# An antibody Fv against a Leptospira DUF3293 protein

A loop tryptophan, met by both antibody chains, marks this site on a DUF3293 domain-containing protein from Leptospira ognonensis. An acidic loop and helical residues also belong to the site. All structures and binding outcomes here come from computational prediction, not measurement.

Target sequence: MADIKSYYLATNYKVAVFTLPIRIGQIHPELEALLLSYGHTQWCYLTSWNPRSQWQELETNQSRNKELLSMIEETPSYKVFPGVGESPDGDWSEESFLILGMDEKAGYRLAVKFEQNAFVCGEKGSVAKLVMTELS

Starting Fv: VH: QVQLQQSGAELVKPGASVKLSCKASGYNVTYLNIQWVKQRPGQGLEWIGEIDMGKGKTNYNQKFKGKATLTVDTSSSTAYMQLSSLTSEDSAVYYCANQMKDRFYWGQGTTLTVSS VL: DVVMTQTPLSLPVSLGDQASISCRSSQSLLSSNGNNYLHWYLQKPGQSPKLLIYKGSNRKSGVPDRFSGSGSGTDFTLKISRVEAEDLGVYFCSQALKRPLTFGGGTKLEIK

In silico complex, binder last:
Amino acid sequence: MADIKSYYLATNYKVAVFTLPIRIGQIHPELEALLLSYGHTQWCYLTSWNPRSQWQELETNQSRNKELLSMIEETPSYKVFPGVGESPDGDWSEESFLILGMDEKAGYRLAVKFEQNAFVCGEKGSVAKLVMTELS
Amino acid sequence: QVQLQQSGAELVKPGASVKLSCKASGYNVTYLNIQWVKQRPGQGLEWIGEIDMGKGKTNYNQKFKGKATLTVDTSSSTAYMQLSSLTSEDSAVYYCANQMKDRFYWGQGTTLTVSS
Amino acid sequence: DVVMTQTPLSLPVSLGDQASISCRSSQSLLSSNGNNYLHWYLQKPGQSPKLLIYKGSNRKSGVPDRFSGSGSGTDFTLKISRVEAEDLGVYFCSQALKRPLTFGGGTKLEIK
């Protein structure tokens, strides 16, 4: 039986300014360089699309991401880049954000607020990791 | 991948009700949204509605409100559609399908024949 | 509701012919993100529908390259460059932009 975790592990976490996607379990050279250039050591990759992995109309998903972005921007020190989480085939995608300066705890609070089953985060020099949330 | 197994063909009389089932496997069902589609010969496909397997929330096509009732039994991983007050217009193949993140995964269909 | 109009309803062909199927929507399916929320399915006799083309022009993994989708906004076309026996069946377009989800009336591809 496939676990939803395996879907997140297989996802390509694309960022508009990168040539290669972020992959869980790997260090991403372009991300390392970007962190250095902005003086940040922590990052998160978040979306608010499709809460609880339930499909939503595009307009709803876009409105949810506008709200998520607004909340991220309440912290001026964060640096935000547009991204897209994408299936291996490319036939599924969710508009997302890479947020430099956001620690795992802050990312977790936003993921739970937007009913996301998981998000991705990491630290400079370390592999990207998947964080599963506990939604109740 | 998600697998959807639908109940067998039904032959029923006008005015009766019928309950069709759709059992999901191969995935944690609390993450599934089960959609129901009607296909009459020569009429194409009509979306009936959907149900969130985890929370039981439904959305219906307005055309099918009062005709179709969608429910779920999470302990058996089974979605149900009850069709009431059957007429010959309800004779069709009915599909359940899952659209989780990227596309529809279709069940095999259940043929309903309403005949006096 | 978004109305999907599909033509032709029946398309008799000889094996090896090119086939072309049109799908038109009553509202634009092109979103501000640049994607067209239009999909193509094939339903072979006795089978459930199977996804062929997603978001207007993208082939699903495992779909032969003789299938291509084109168009944007309200007008979409599915082409099969060389029809094979396994391609016979009913083709449907669908929109995935708004509820209720709606489908074209279908095109039966059959041997003449």

Numbering is sequential along each chain. HC and LC mark the antibody's heavy and light chains, and residues without either label belong to the target. Each variant is compared with the baseline, the best design up to that point.

## CDR-H3 and the light-chain loops

HC Asp102→Pro (CDR-H3) with LC Leu97→Ile (CDR-L3) far outperforms the starting design in silico. The aspartate lies against Trp92, whereas the proline meets helical Tyr7. The isoleucine keeps the Leu58 contact and adds a backbone hydrogen bond to it. Removing a negative charge from an aromatic, acid-flanked surface may help, although neither mutation is isolated. Both enter the baseline.

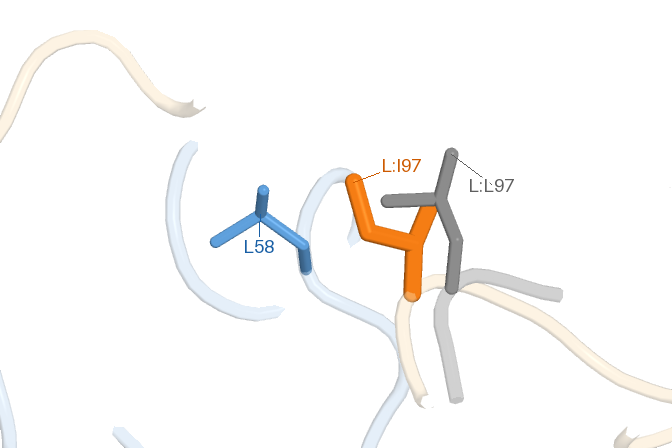
LC Leu97→Ile beside target Leu58, with the old side chain gray, the new one orange and target residues blue. These views use one predicted model apiece and draw its polar contacts as dashes; the text follows the consensus of the predictions, so the two can differ.

With HC Lys101→Met (CDR-H3) and LC Ser31→Ala (CDR-L1), computed binding goes down. Methionine retains Tyr7 and Trp92 and adds Asn50, Ser53 and Glu94, but alanine only grazes the serine's partner, Leu58. The pose shifts and CDR-H1 loses contacts with Ala2, Ile4 and Tyr7, which may outweigh the local gains.

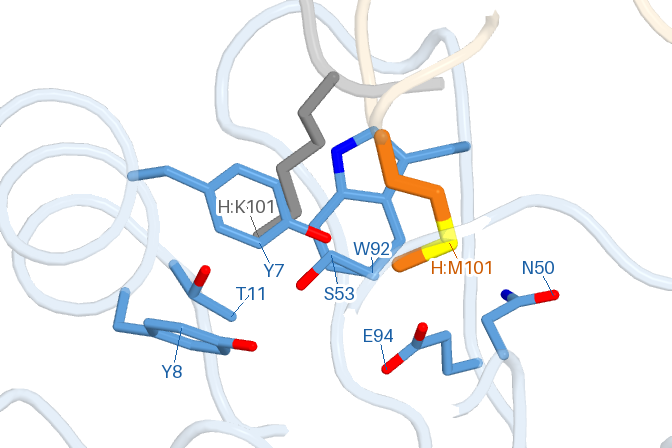
HC Lys101→Met with target Tyr7, Asn50, Ser53, Trp92 and Glu94.

## The heavy-chain rim

HC Asn28→Phe (CDR-H1) and LC Arg59→Pro (CDR-L2) together make the modelled interaction much weaker, leaving no reliable pose. In the baseline the asparagine touches Met1 and the arginine has no lasting partner. Contacts explain little here, though proline could distort the backbone beside LC Lys60.

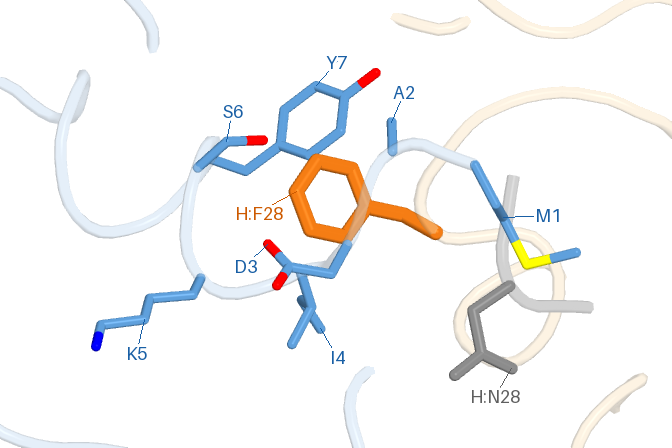
HC Asn28→Phe, laid onto the baseline pose, near target Met1 through Tyr7.

Combining HC Gly54→Lys (CDR-H2) with LC Ala96→Gly (CDR-L3) leaves computed binding about level, and the baseline stays. The lysine skims Arg52, as the glycine does, and also Leu135. LC residue 96 is marginal to Trp55 in either form.

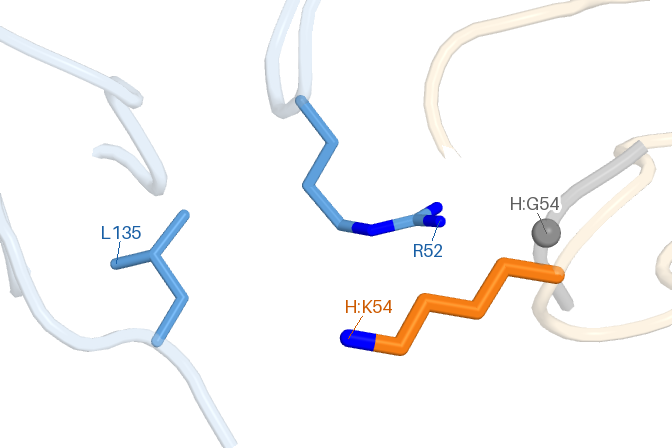
HC Gly54→Lys near target Arg52 and Leu135.

The CDR-H1 pair HC Tyr27→Ser and HC Thr30→Ser underperforms in silico. The tyrosine ring covers Ala2, Ile4 and Tyr7, while its replacement only brushes the N-terminus. HC residue 30 loses its faint contact with Arg52 and Gln54. Serine seems too small to stand in for the ring.

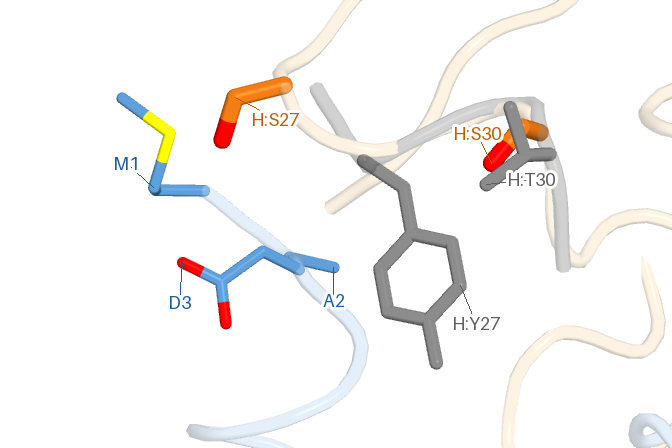
HC Tyr27→Ser and HC Thr30→Ser near target Met1, Ala2 and Asp3, with the old binder laid onto the new pose.

When HC Thr30→Ser accompanies LC Ser32→Asn (CDR-L1), the modelled interface holds steady, and neither is retained. HC residue 30 still grazes Arg52 and Gln54, and LC residue 32 stays near Gln62 while leaving Glu95. This tolerance points to HC Tyr27 as the likelier source of the preceding loss.

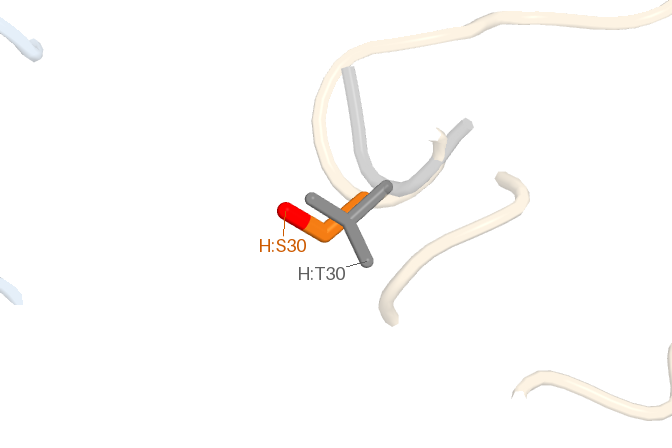
Close-up of HC Thr30→Ser, with no target residue near enough to draw.

## The acidic loop and the tryptophans

For LC Tyr37→Thr (CDR-L1) plus framework mutation LC Tyr54→Leu, the modelled interface deteriorates sharply and no dependable pose emerges. LC Tyr37 ordinarily rests on Leu58, while LC Tyr54 covers the Asp89–Asp91 loop and hydrogen-bonds to the Asp89 backbone. The smaller side chains probably cannot replace those broad rings.

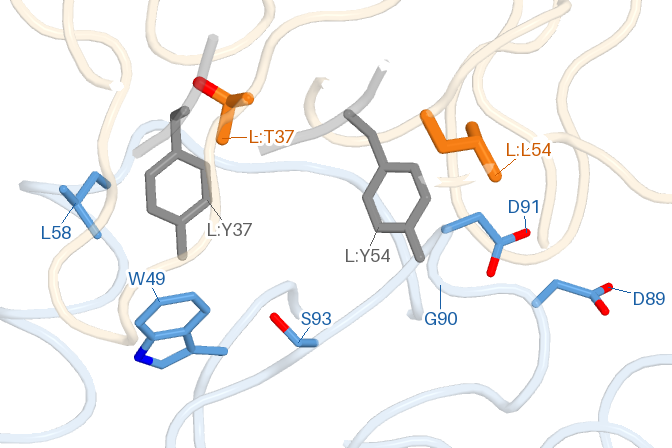
LC Tyr54→Leu and LC Tyr37→Thr with target Trp49, Leu58, Asp89, Gly90 and Asp91.

HC Met100→Phe and HC Phe104→Arg, both in CDR-H3, send computed binding up. The new ring keeps the methionine's contacts with Asn50, Ser53, Trp55 and Trp92, though not Gln54. The arginine preserves the Asp91 contact and adds a hydrogen bond through the backbone. Salt bridges also appear from HC Lys101 to Glu94 and LC Lys55 to Glu86. An aromatic among tryptophans and a cation near acids are both plausible contributors, and both join the baseline.

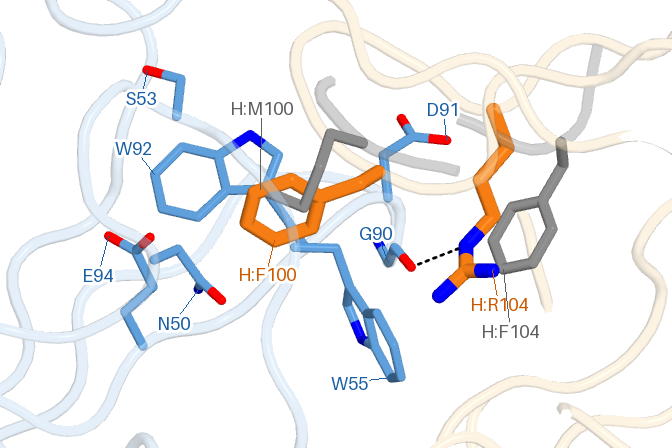
HC Met100→Phe and HC Phe104→Arg with target Trp55, Asp91, Trp92 and Glu94.

The reversions HC Phe100→Met and LC Ile97→Leu give a weaker modelled interaction. Methionine holds Asn50 and Trp55 but releases Ser53 and Trp92. Leucine still touches Leu58, without the backbone hydrogen bond. HC Arg104 remains, so at least one of the reverted positions appears to matter.

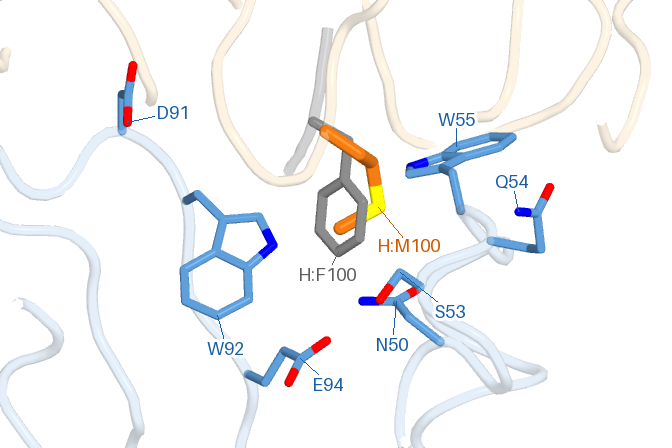
HC Phe100→Met with target Asn50, Ser53, Trp55 and Trp92.

Computed binding goes down with LC Asn33→Asp (CDR-L1) and LC Arg99→Thr (CDR-L3). The asparagine's hydrogen bond to Glu95 gives way to a probably repulsive pairing of carboxylates. Threonine touches Trp55 and hydrogen-bonds to Glu57, but lacks the arginine's bond to the Trp55 backbone. Both mutations make the binder more negative against an acidic surface.

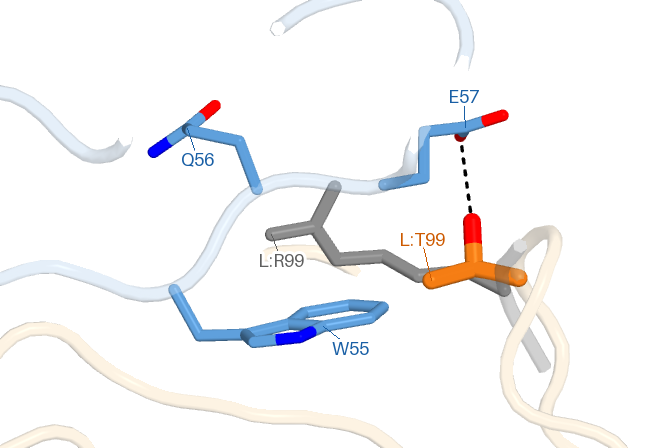
LC Arg99→Thr beside target Trp55, Gln56 and Glu57.

HC Gln99→Arg (CDR-H3) with LC Ala96→Gly performs on a par with the baseline in silico and is not adopted. The glutamine has no stable partner, the arginine just reaches Asp91, and LC residue 96 still only skims Trp55. New CDR-L1 hydrogen bonds may offset the lost salt bridge between HC Asp52 and target Arg52.

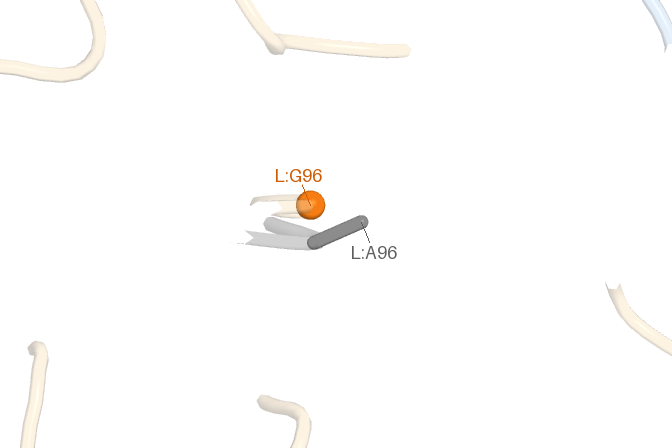
Close-up of LC Ala96→Gly, with no target residue within drawing range.

## The heavy-chain loop backbones

After HC Asn28→Phe and HC Leu32→Gly in CDR-H1, the modelled interface deteriorates markedly. HC residue 28 has no lasting contact either way, and glycine keeps the leucine's backbone bond to Gln54. However, HC Tyr27 leaves Asp3 and Tyr7, and HC Tyr31 loses its Gln54 bond, suggesting an altered loop shape. The phenylalanine now features in two large losses, though never alone.

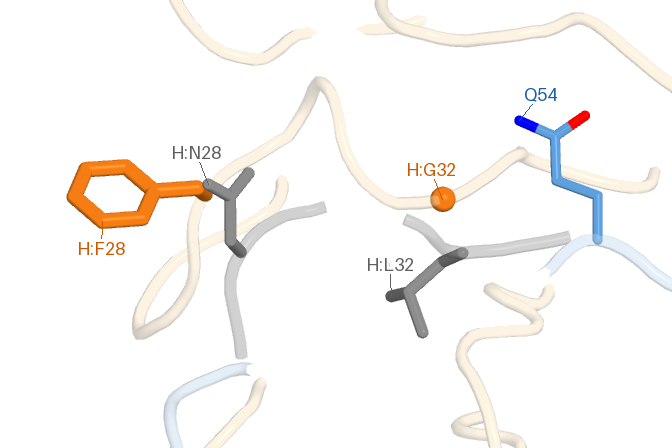
HC Leu32→Gly and HC Asn28→Phe, shown with target Gln54.

A variant carrying HC Pro102→Val and HC Arg104→Tyr in CDR-H3 substantially underperforms in silico. Valine meets Trp92 instead of Tyr7, and tyrosine gives up the arginine's hold on Asp91. The pose shifts and CDR-H1 bonds to Gln54 break. Lost rigidity, lost charge or both could be responsible.

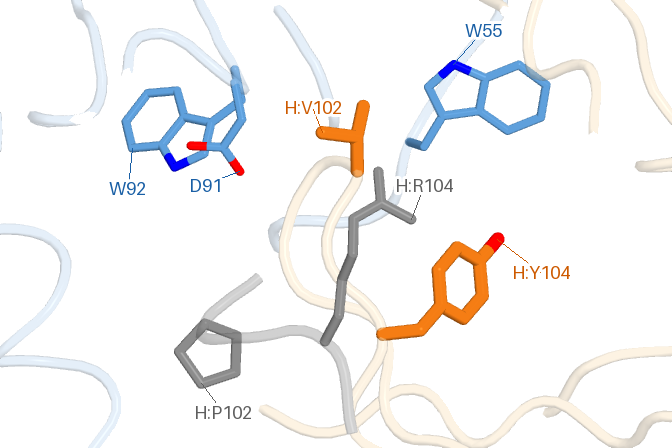
HC Pro102→Val and HC Arg104→Tyr with target Trp55, Asp91 and Trp92, the old binder laid onto the new pose.

## The charged edges

LC Ser31→His (CDR-L1) with LC Tyr54→Glu brings computed binding down steeply. Histidine keeps Leu58 and adds Gln62, while glutamate replaces the ring over Asp89 and Gly90 with a negative charge near Asp91. Salt bridges from LC Lys55 to Glu86 and LC Lys60 to Asp89 disappear, consistent with repulsion along the acidic loop.

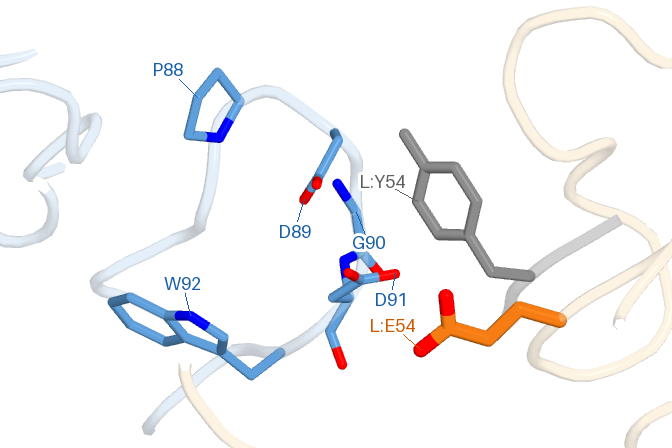
LC Tyr54→Glu beside target Asp89, Gly90 and Asp91.

With HC Tyr31→Arg (CDR-H1) and LC Lys60→Glu (CDR-L2), the modelled interaction gets far weaker and the pose becomes uncertain. The baseline tyrosine contacts Ile4 and Asn117, with a backbone bond to Gln54, and the lysine bridges Asp89 and Asp91. Reversing that charge probably creates repulsion, and arginine may suit Ile4 poorly.

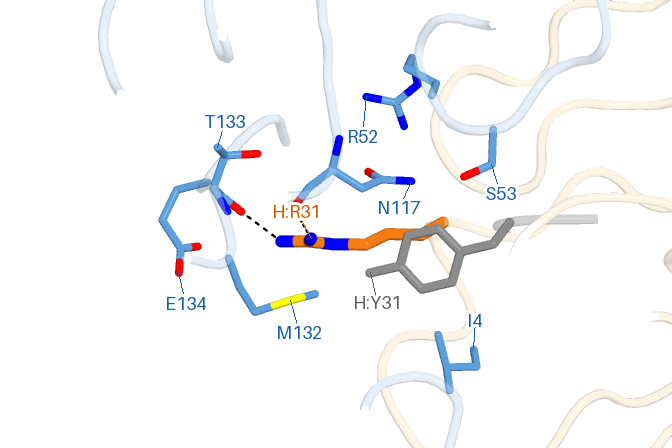
HC Tyr31→Arg with target Ile4, Arg52 and Asn117.

HC Lys55→Arg (CDR-H2) and LC Tyr54→Phe leave the modelled interface essentially unchanged, so the baseline stands. Either cation lies against the like-charged Arg52. Phenylalanine covers Gly90 and Asp91 where tyrosine covers Asp89 and Gly90. Given the leucine and glutamate variants, the ring seems more important than its hydroxyl.

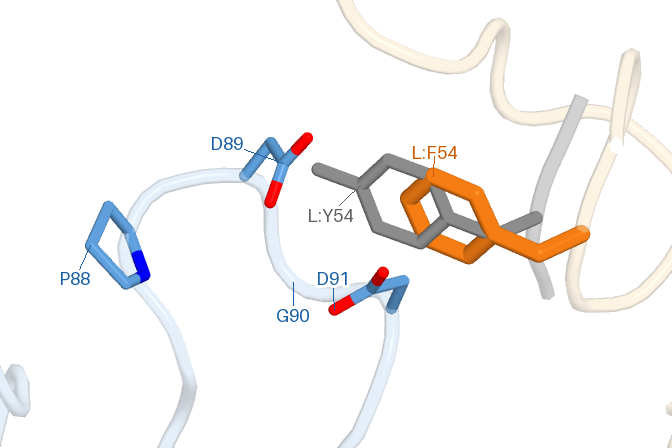
LC Tyr54→Phe beside target Asp89, Gly90 and Asp91.

## The whole interface

The best design carries HC Met100→Phe, HC Asp102→Pro, HC Phe104→Arg and LC Leu97→Ile. It far outperforms the start in silico, with a confidently predicted interface.

Final Fv: VH: QVQLQQSGAELVKPGASVKLSCKASGYNVTYLNIQWVKQRPGQGLEWIGEIDMGKGKTNYNQKFKGKATLTVDTSSSTAYMQLSSLTSEDSAVYYCANQFKPRRYWGQGTTLTVSS VL: DVVMTQTPLSLPVSLGDQASISCRSSQSLLSSNGNNYLHWYLQKPGQSPKLLIYKGSNRKSGVPDRFSGSGSGTDFTLKISRVEAEDLGVYFCSQAIKRPLTFGGGTKLEIK

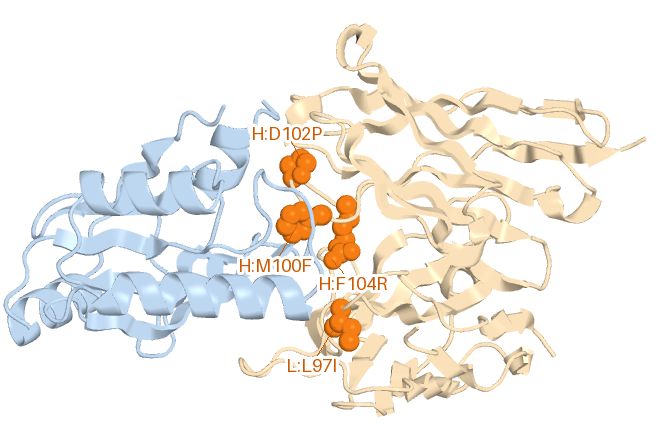
The final complex, with the target pale blue, the binder pale orange and side chains differing from the start as orange spheres.

Because mutations come in pairs, individual preferences are inferences. The predictions favor ring-shaped side chains over the target's nonpolar patches: HC Phe100 against Trp55 and Trp92, HC Pro102 against Tyr7, and HC Tyr27 and HC Tyr31 around Ile4. Leu58 appears well served by LC Tyr37 and LC Ile97. Along the acidic face, they favor an aromatic at LC position 54, a neutral hydrogen-bond donor at LC position 33, and cations at HC positions 101 and 104 and LC positions 55, 60 and 99.

HC positions 30, 54 and 99 and LC positions 32 and 96 tolerate the changes tried. The predictions disfavor acids facing Asp89, Asp91 or Glu95, smaller replacements for the interface aromatics, and mutations likely to reshape CDR-H1, CDR-H3 or CDR-L2.